Target, a putative 2'-deoxynucleoside 5'-phosphate N-hydrolase 1 from Methanolobus: MKVFLSASIRGGRQMLSTYIEMCAYLQESGYQVPSWHVADPELEKTESLLTEQEIYIRDMEFLEKSDCMIAEVSTPSIGVGYEVCSALHRDMPVMCLYTPEANVSAMILGDERIICREYDSIGSMKKEIDDFLNSVNKP

Starting minibinder, 69 residues: NAIRDYDPNDPAESKEYADDLFISVLHALYFLKAEHGGEEADRLRARLRAADDAGDIPALEDLYRRLFN

Modelled complex:
């Protein structure tokens, strides 16, 4: 099963360590993460040599091949919002994760199609990931 | 290593394998473009798109081997 991990790039990278933990946990759990580049500390260097169209096409191709989405939405990001909306239009299961301090948009919290879950530790984050992915894998 | 055995008569297994190859190759092509400039990477990306559109797993495998050998 392929999980698209969506997380802030241009909205800010202050939570990169969390994105690394999320990606590693998904991979250790046996899921493929087509968008693993979102958790790559070298991403900004790689993307500085790509056009905006190339970045967009790459991310949409990975989304197309994914079965579900997990988005970290604590840091506001236009790109994450765009990807969440795109996943919903593809009828993909979507979970959005955020910290207690986050000011998450009503466009996320108010959309009944999105599974919105707060986490306050790496442990509670992993539990929410497990619960979501178990629900997606049910026959 | 994304190269593995699969059942070509199982459409779900075939699609999963093709998608795994596609994703691995596309990541490698973006690293190639970032490090060495774009003309070879752009040609190989066009081949990758064509192979994926056709469901051509041997072509996807050839691209993977080119980039990871």

The site on the target is largely helical. P34, W36, H37 and F62 offer rings to pack against, T46, L49 and L50 add more uncharged surface, and K2, E54, R58, E61 and K65 supply charges. The binder's first helix lays F22, I23, L26, H27, Y30 and F31 across this site, while its second helix pairs R49 and D52 with target E61 and K65. All structures and binding changes here are computed, with nothing measured in the lab.

As a result of Y30I/K33Y, in the first helix, predicted affinity decreases from the start. Isoleucine still touches target R58 and picks up T46, but gives up the tyrosine's packing with L50 and its hydrogen bond to the E54 backbone. Binder Y33 covers the same residues as the lysine but has no charge to pair with target E54. Either loss could matter, and the starting design remains the running best.

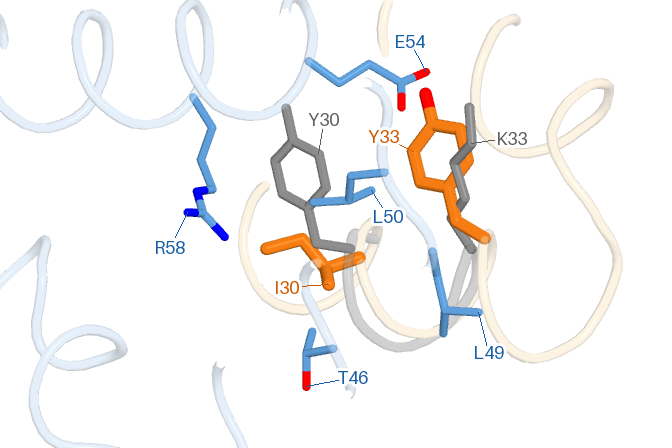
Y30I/K33Y, with old side chains in gray, new ones in orange, and target T46, L49, L50, E54 and R58 in blue. Throughout, dashed lines are the polar contacts of just the one model drawn; the text follows the consensus of the predictions, so the two can differ.

The model says S24P/F31Y strengthens the interface with the target. Binder position 24 makes no lasting contact as either residue. Y31 keeps a ring against target W36, reaches T46 and gains a hydrogen bond to D40, a natural partner for a hydroxyl. These contacts may contribute, though proline could also be reshaping the first helix. Both changes are carried forward.

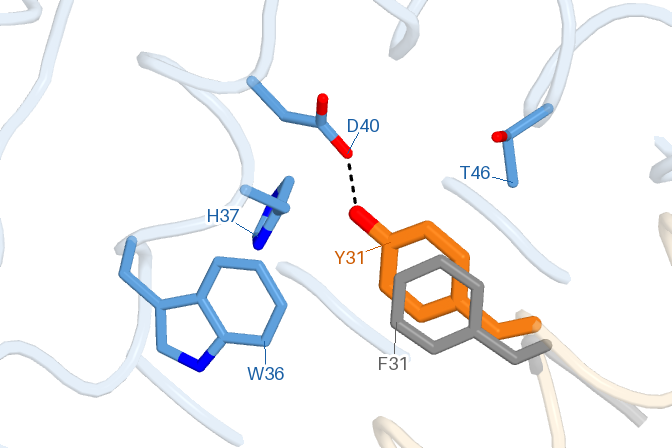
F31Y beside target W36, H37, D40 and T46.

Applied to the running best, D19W/H27M is predicted to disfavor binding. Tryptophan lies against target K65 without the aspartate's salt bridge. Methionine preserves the histidine's packing with target W36, H37 and F62, but loses its hydrogen bonds to W36 and the P34 backbone. Packing alone seems a poor substitute for polar pairing at one or both of these first-helix positions.

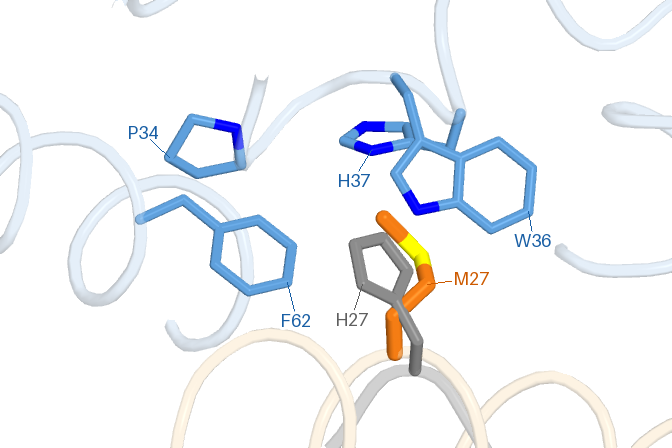
H27M among target P34, W36, H37 and F62.

The computed effect of Y30A/A34V on binding is negative. Alanine only grazes target T46 and L50, where tyrosine engaged L50, E54 and R58, and binder K33 also slips off L50. Valine extends the contact at position 34 from target T46 to L49, apparently too little to replace the ring.

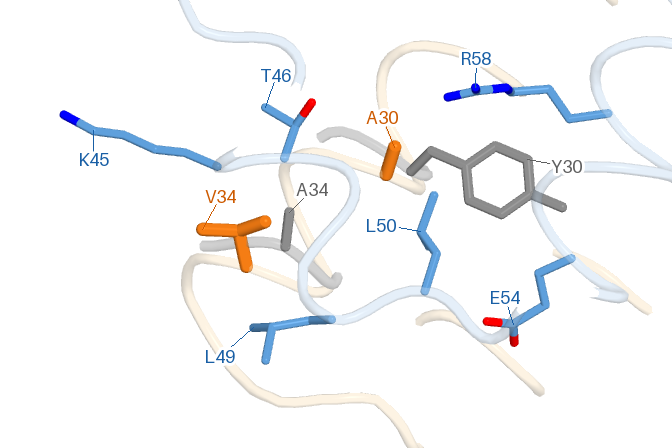
Y30A/A34V with target T46, L49, L50, E54 and R58.

With K15A/R45M, predicted affinity holds. Alanine removes a positive charge from near target K65, while methionine, in the second helix, gives up the arginine's packing and salt bridge with target E54. The changes may offset each other, or neither may matter much. The mutant is not kept.

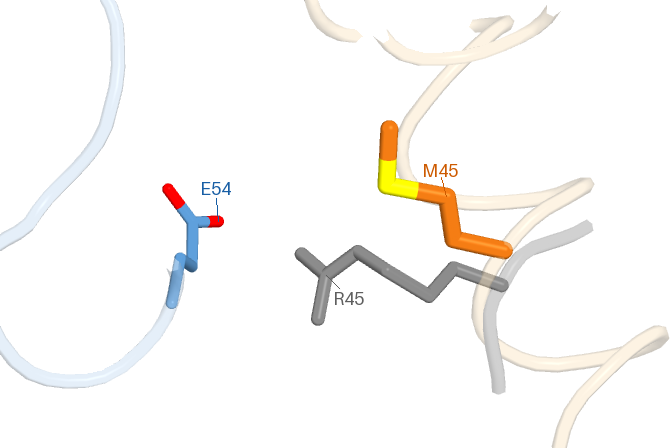
R45M and target E54.

The model says F22I/H27T greatly weakens the interface. In the first helix, I22 retains target K65 but loses the phenylalanine's contact with E61. T27 touches only target W36, without the histidine's hydrogen bonds or its packing with H37 and F62. Binder L26, Y30 and R45 also lose contacts, suggesting that the shorter, branched side chains disturb the wider fit.

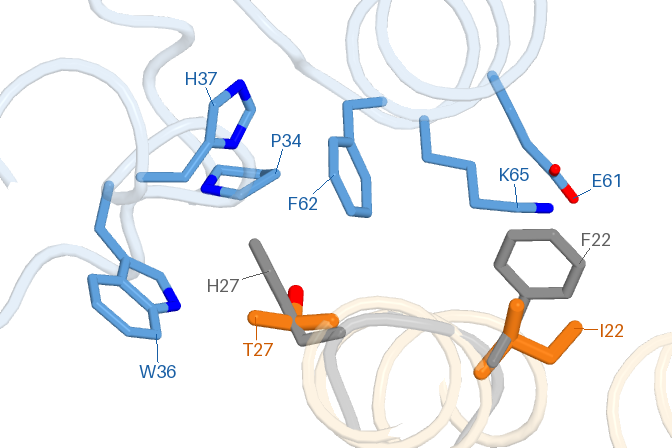
F22I/H27T with target P34, W36, H37, E61, F62 and K65.

Applied to the running best, L26Q/H27I is expected to disfavor binding. Glutamine trades the leucine's packing against target R58 for a hydrogen bond to E61. I27 stays against target W36 and F62, but leaves H37, and its side chain cannot hydrogen bond. Losing the histidine is a plausible cause, though glutamine may share the cost.

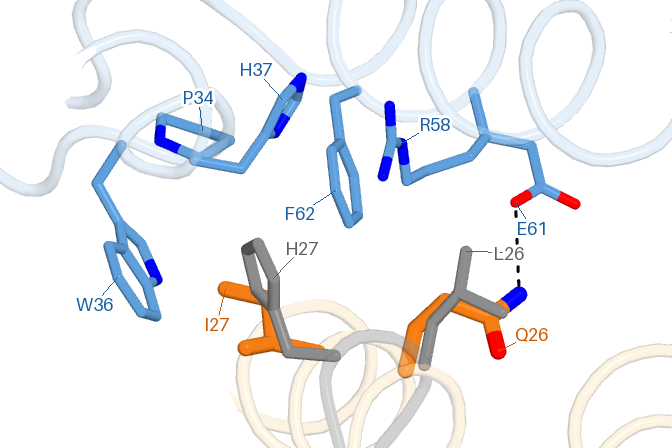
L26Q/H27I with target P34, W36, H37, R58, E61 and F62.

The predicted effect of R45L on binding is positive. Leucine gives up the salt bridge to target E54 and has no stable contact of its own, yet binder L26 and R49 both gain packing against target E61. The benefit therefore looks indirect, perhaps from how the helices settle. Methionine here brought no clear gain alongside K15A, so removing arginine may not be the whole explanation. R45L joins the running best.

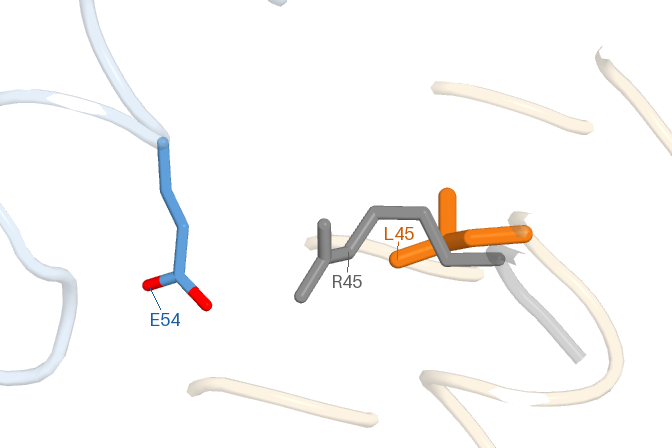
R45L and target E54.

As a result of L26Q/Y31K, modelled affinity falls. Glutamine again hydrogen bonds to target E61, this time keeping R58 and F62. Lysine loses the tyrosine's contacts with target W36, D40 and T46, and binder Y30 loses its bond to the E54 backbone. The cost cannot be assigned to either change alone.

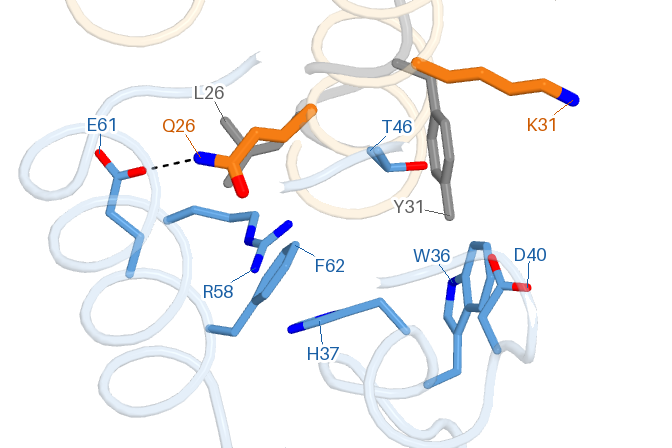
L26Q/Y31K with target W36, D40, T46, R58, E61 and F62.

The model says E16D/L26A leaves the interface about as strong as before. Alanine keeps target F62 but no longer reaches R58 or E61, and binder Y30 loses its hold on E54. In the first helix, D16 forms a salt bridge with target K2, which the glutamate only brushed. That pairing may compensate for the lost packing. Neither change is kept.

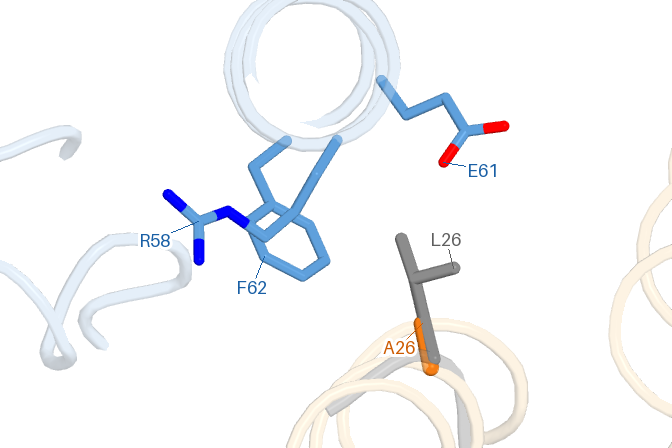
L26A facing target R58, E61 and F62.

Applied to the running best, H27K/Y30H strongly disfavors predicted binding. Lysine bonds to the target's P34 backbone and to H37, but loses the hydrogen bond to W36. H30 retains target L50 and R58 while losing E54, and packing thins at binder L26, K33 and R49. A flexible, charged side chain may be costly among the target's rings, although the smaller ring at 30 could contribute too.

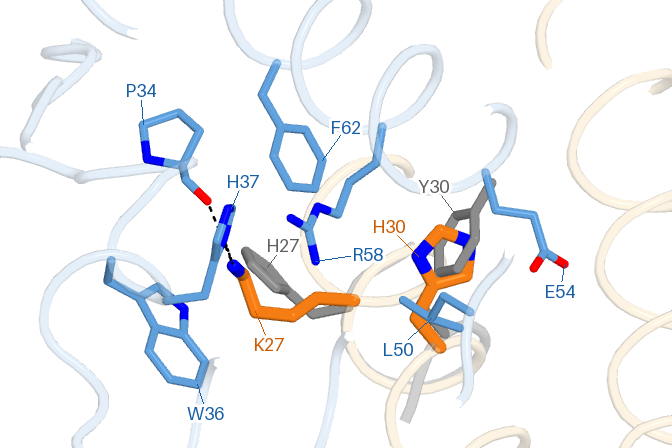
H27K/Y30H with target P34, W36, H37, L50, E54, R58 and F62.

The computed effect of E16M/Y31W on binding is neutral. Methionine, like glutamate, hardly meets target K2. Tryptophan keeps none of the tyrosine's contacts with target W36, D40 and T46, which suggests that they are dispensable in this design. The running best is unchanged.

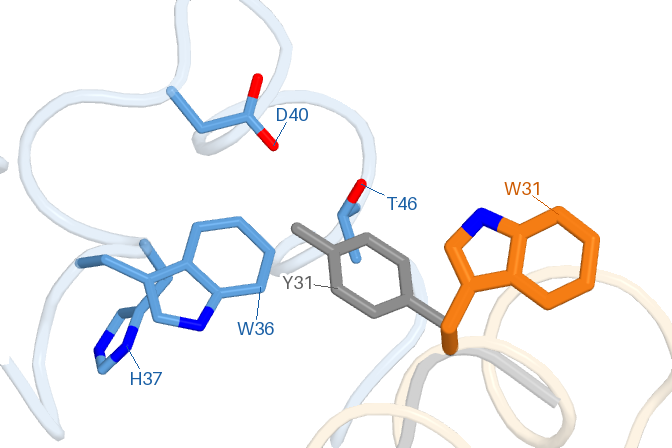
Y31W beside target W36, H37, D40 and T46.

As a result of F22I/R49F, predicted affinity decreases. Isoleucine again keeps target K65 and loses E61. In the second helix, F49 rests against target I57 and E61 but cannot replace the arginine's salt bridge. Binder D52 now lies near target E61, and binder D19 near target E64, both pairings of like charge. This acidic patch probably prefers a positive partner, though the loss of the ring at 22 may also count. The mutant is dropped.

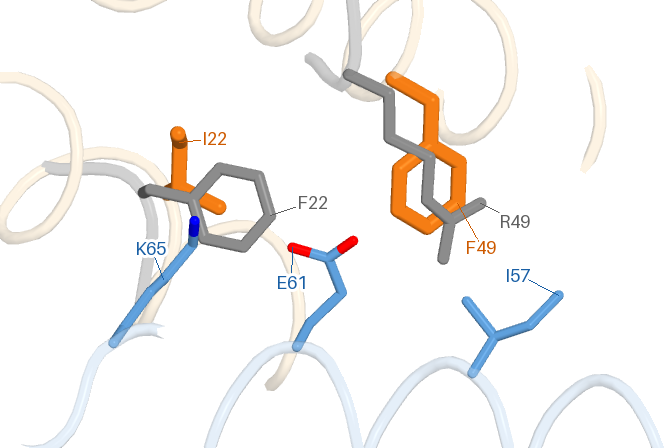
F22I/R49F with target I57, E61 and K65.

The model says Y31Q/D53A strengthens the interface with the target. Glutamine only skims target T46, dropping the W36 packing and the D40 hydrogen bond, and binder position 53, in the second helix, has no persistent contact before or after. The contacts do not explain this gain. Alanine generally suits a helix better than aspartate, so an effect on the binder's own fold is possible, but neither change is tested alone. Both are carried forward.

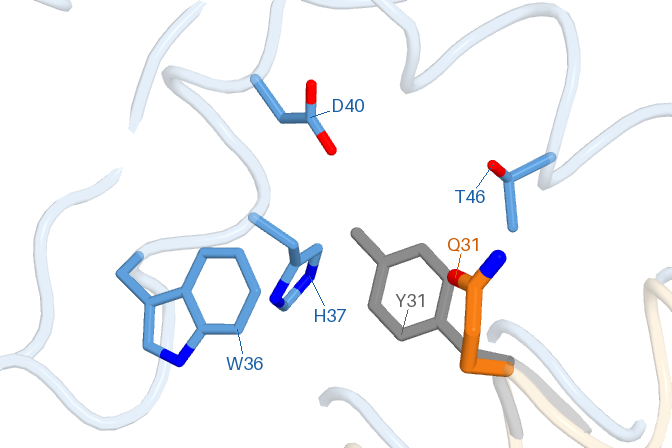
Y31Q beside target W36, H37, D40 and T46.

Applied to the running best, A2P is predicted to be binding-neutral. Position 2 lies in a loop at the binder's N-terminus, and neither alanine nor proline stays in touch with the target. Stiffening the backbone there seems to make little difference to the interface, and alanine is retained.

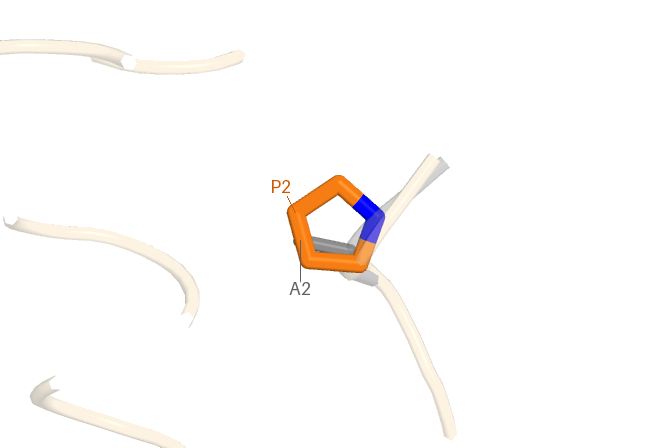
A2P, with no target residue near enough to be drawn.

The modelled effect of L45M on binding is neutral. Neither side chain settles against the target, and although binder L26 loses its packing with target E61, there is no evident cost. Methionine and leucine are hydrophobic and similar in size, so they may play much the same role in the second helix. The running best keeps leucine.

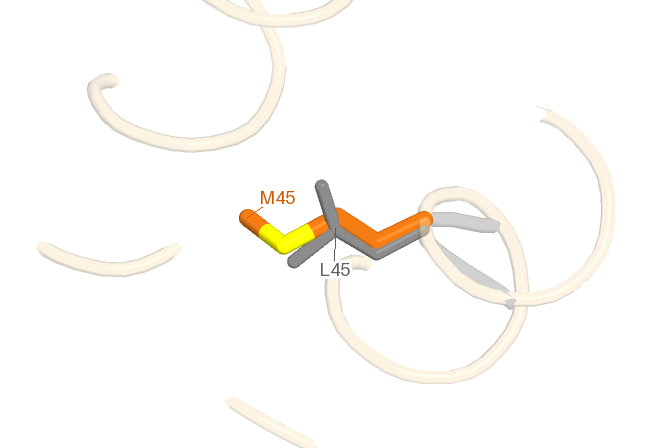
L45M, with no target residue within drawing range.

With D5E, predicted affinity holds. The change lengthens a side chain in the binder's N-terminal loop by one carbon and preserves its negative charge. Neither residue has a lasting partner on the target, which fits the lack of effect, and the aspartate stays.

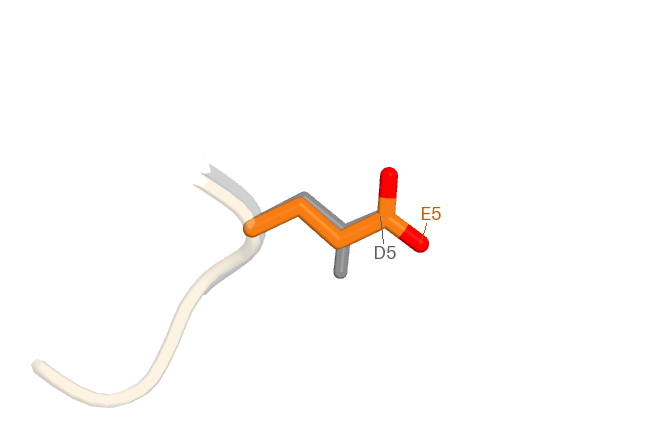
D5E, with no target residue close enough to appear.

The model says H27W/Q31K greatly weakens the interface. Tryptophan keeps the hydrogen bond to the target's P34 backbone and spreads over W36, H37, F62 and now R58, but loses the hydrogen bond to W36. Binder L26 comes away from target R58 and E61, and binder Y30 loses its bond to the E54 backbone, as though the larger ring were displacing its neighbors. A new salt bridge from binder K15 to target E64 comes with binder D19 moving near the same acid. K31 finds no regular partner and may share the cost. Neither change is kept.

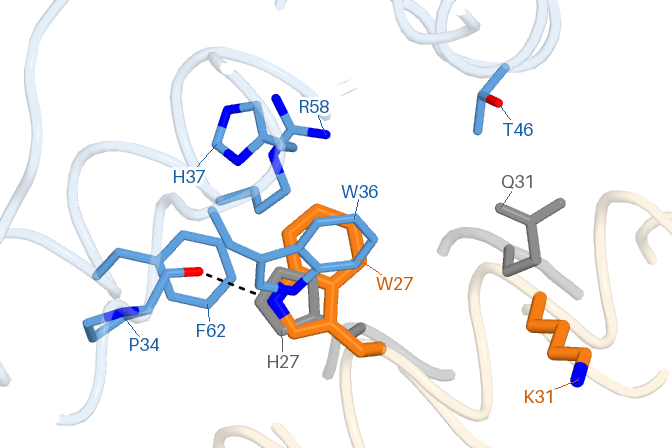
H27W/Q31K with target P34, W36, H37, T46, R58 and F62.

The overall best design carries S24P/F31Q/R45L/D53A and is predicted to bind far better than the start, with a confidently modelled interface. Its sequence: NAIRDYDPNDPAESKEYADDLFIPVLHALYQLKAEHGGEEADRLLARLRAADAAGDIPALEDLYRRLFN

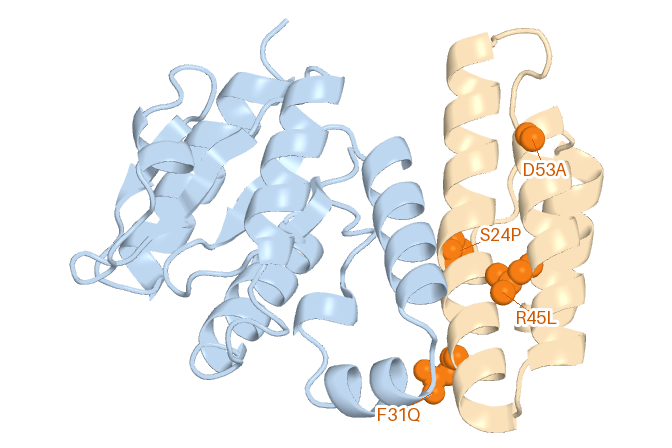
The whole final complex, with the target in pale blue, the binder in pale orange and the side chains that differ from the start as orange spheres.

Against this target, the predictions favor a first helix built around binder H27 and Y30. Position 27 appears to need a compact ring that can hydrogen bond to both target W36 and the P34 backbone while packing with H37 and F62. Every mutant that replaces it, whether with methionine, threonine, isoleucine, lysine or tryptophan, is predicted to bind worse, though each carries a second change. With the same caveat, position 30 favors tyrosine, which spans target L50, E54 and R58 and bonds to the E54 backbone, over isoleucine, alanine or histidine. Hydrophobic F22, I23 and L26 complete the binder's face around target E61, F62 and K65, although alanine at 26 is tolerated alongside E16D.

Around that center, the favored designs keep complementary charges: binder D19 and D52 with target K65, binder D20 with target K2, binder K33 with target E54, and binder R49 with target E61. The predicted gains come from changes at positions that end up with little or no target contact, namely leucine at 45 and, without individual credit, proline at 24, glutamine at 31 and alanine at 53. The predictions argue against replacing H27 or Y30 and, on the evidence of paired changes, against isoleucine at 22, glutamine at 26, lysine at 31, or trading the salt bridges at 19, 33 and 49 for aromatic packing.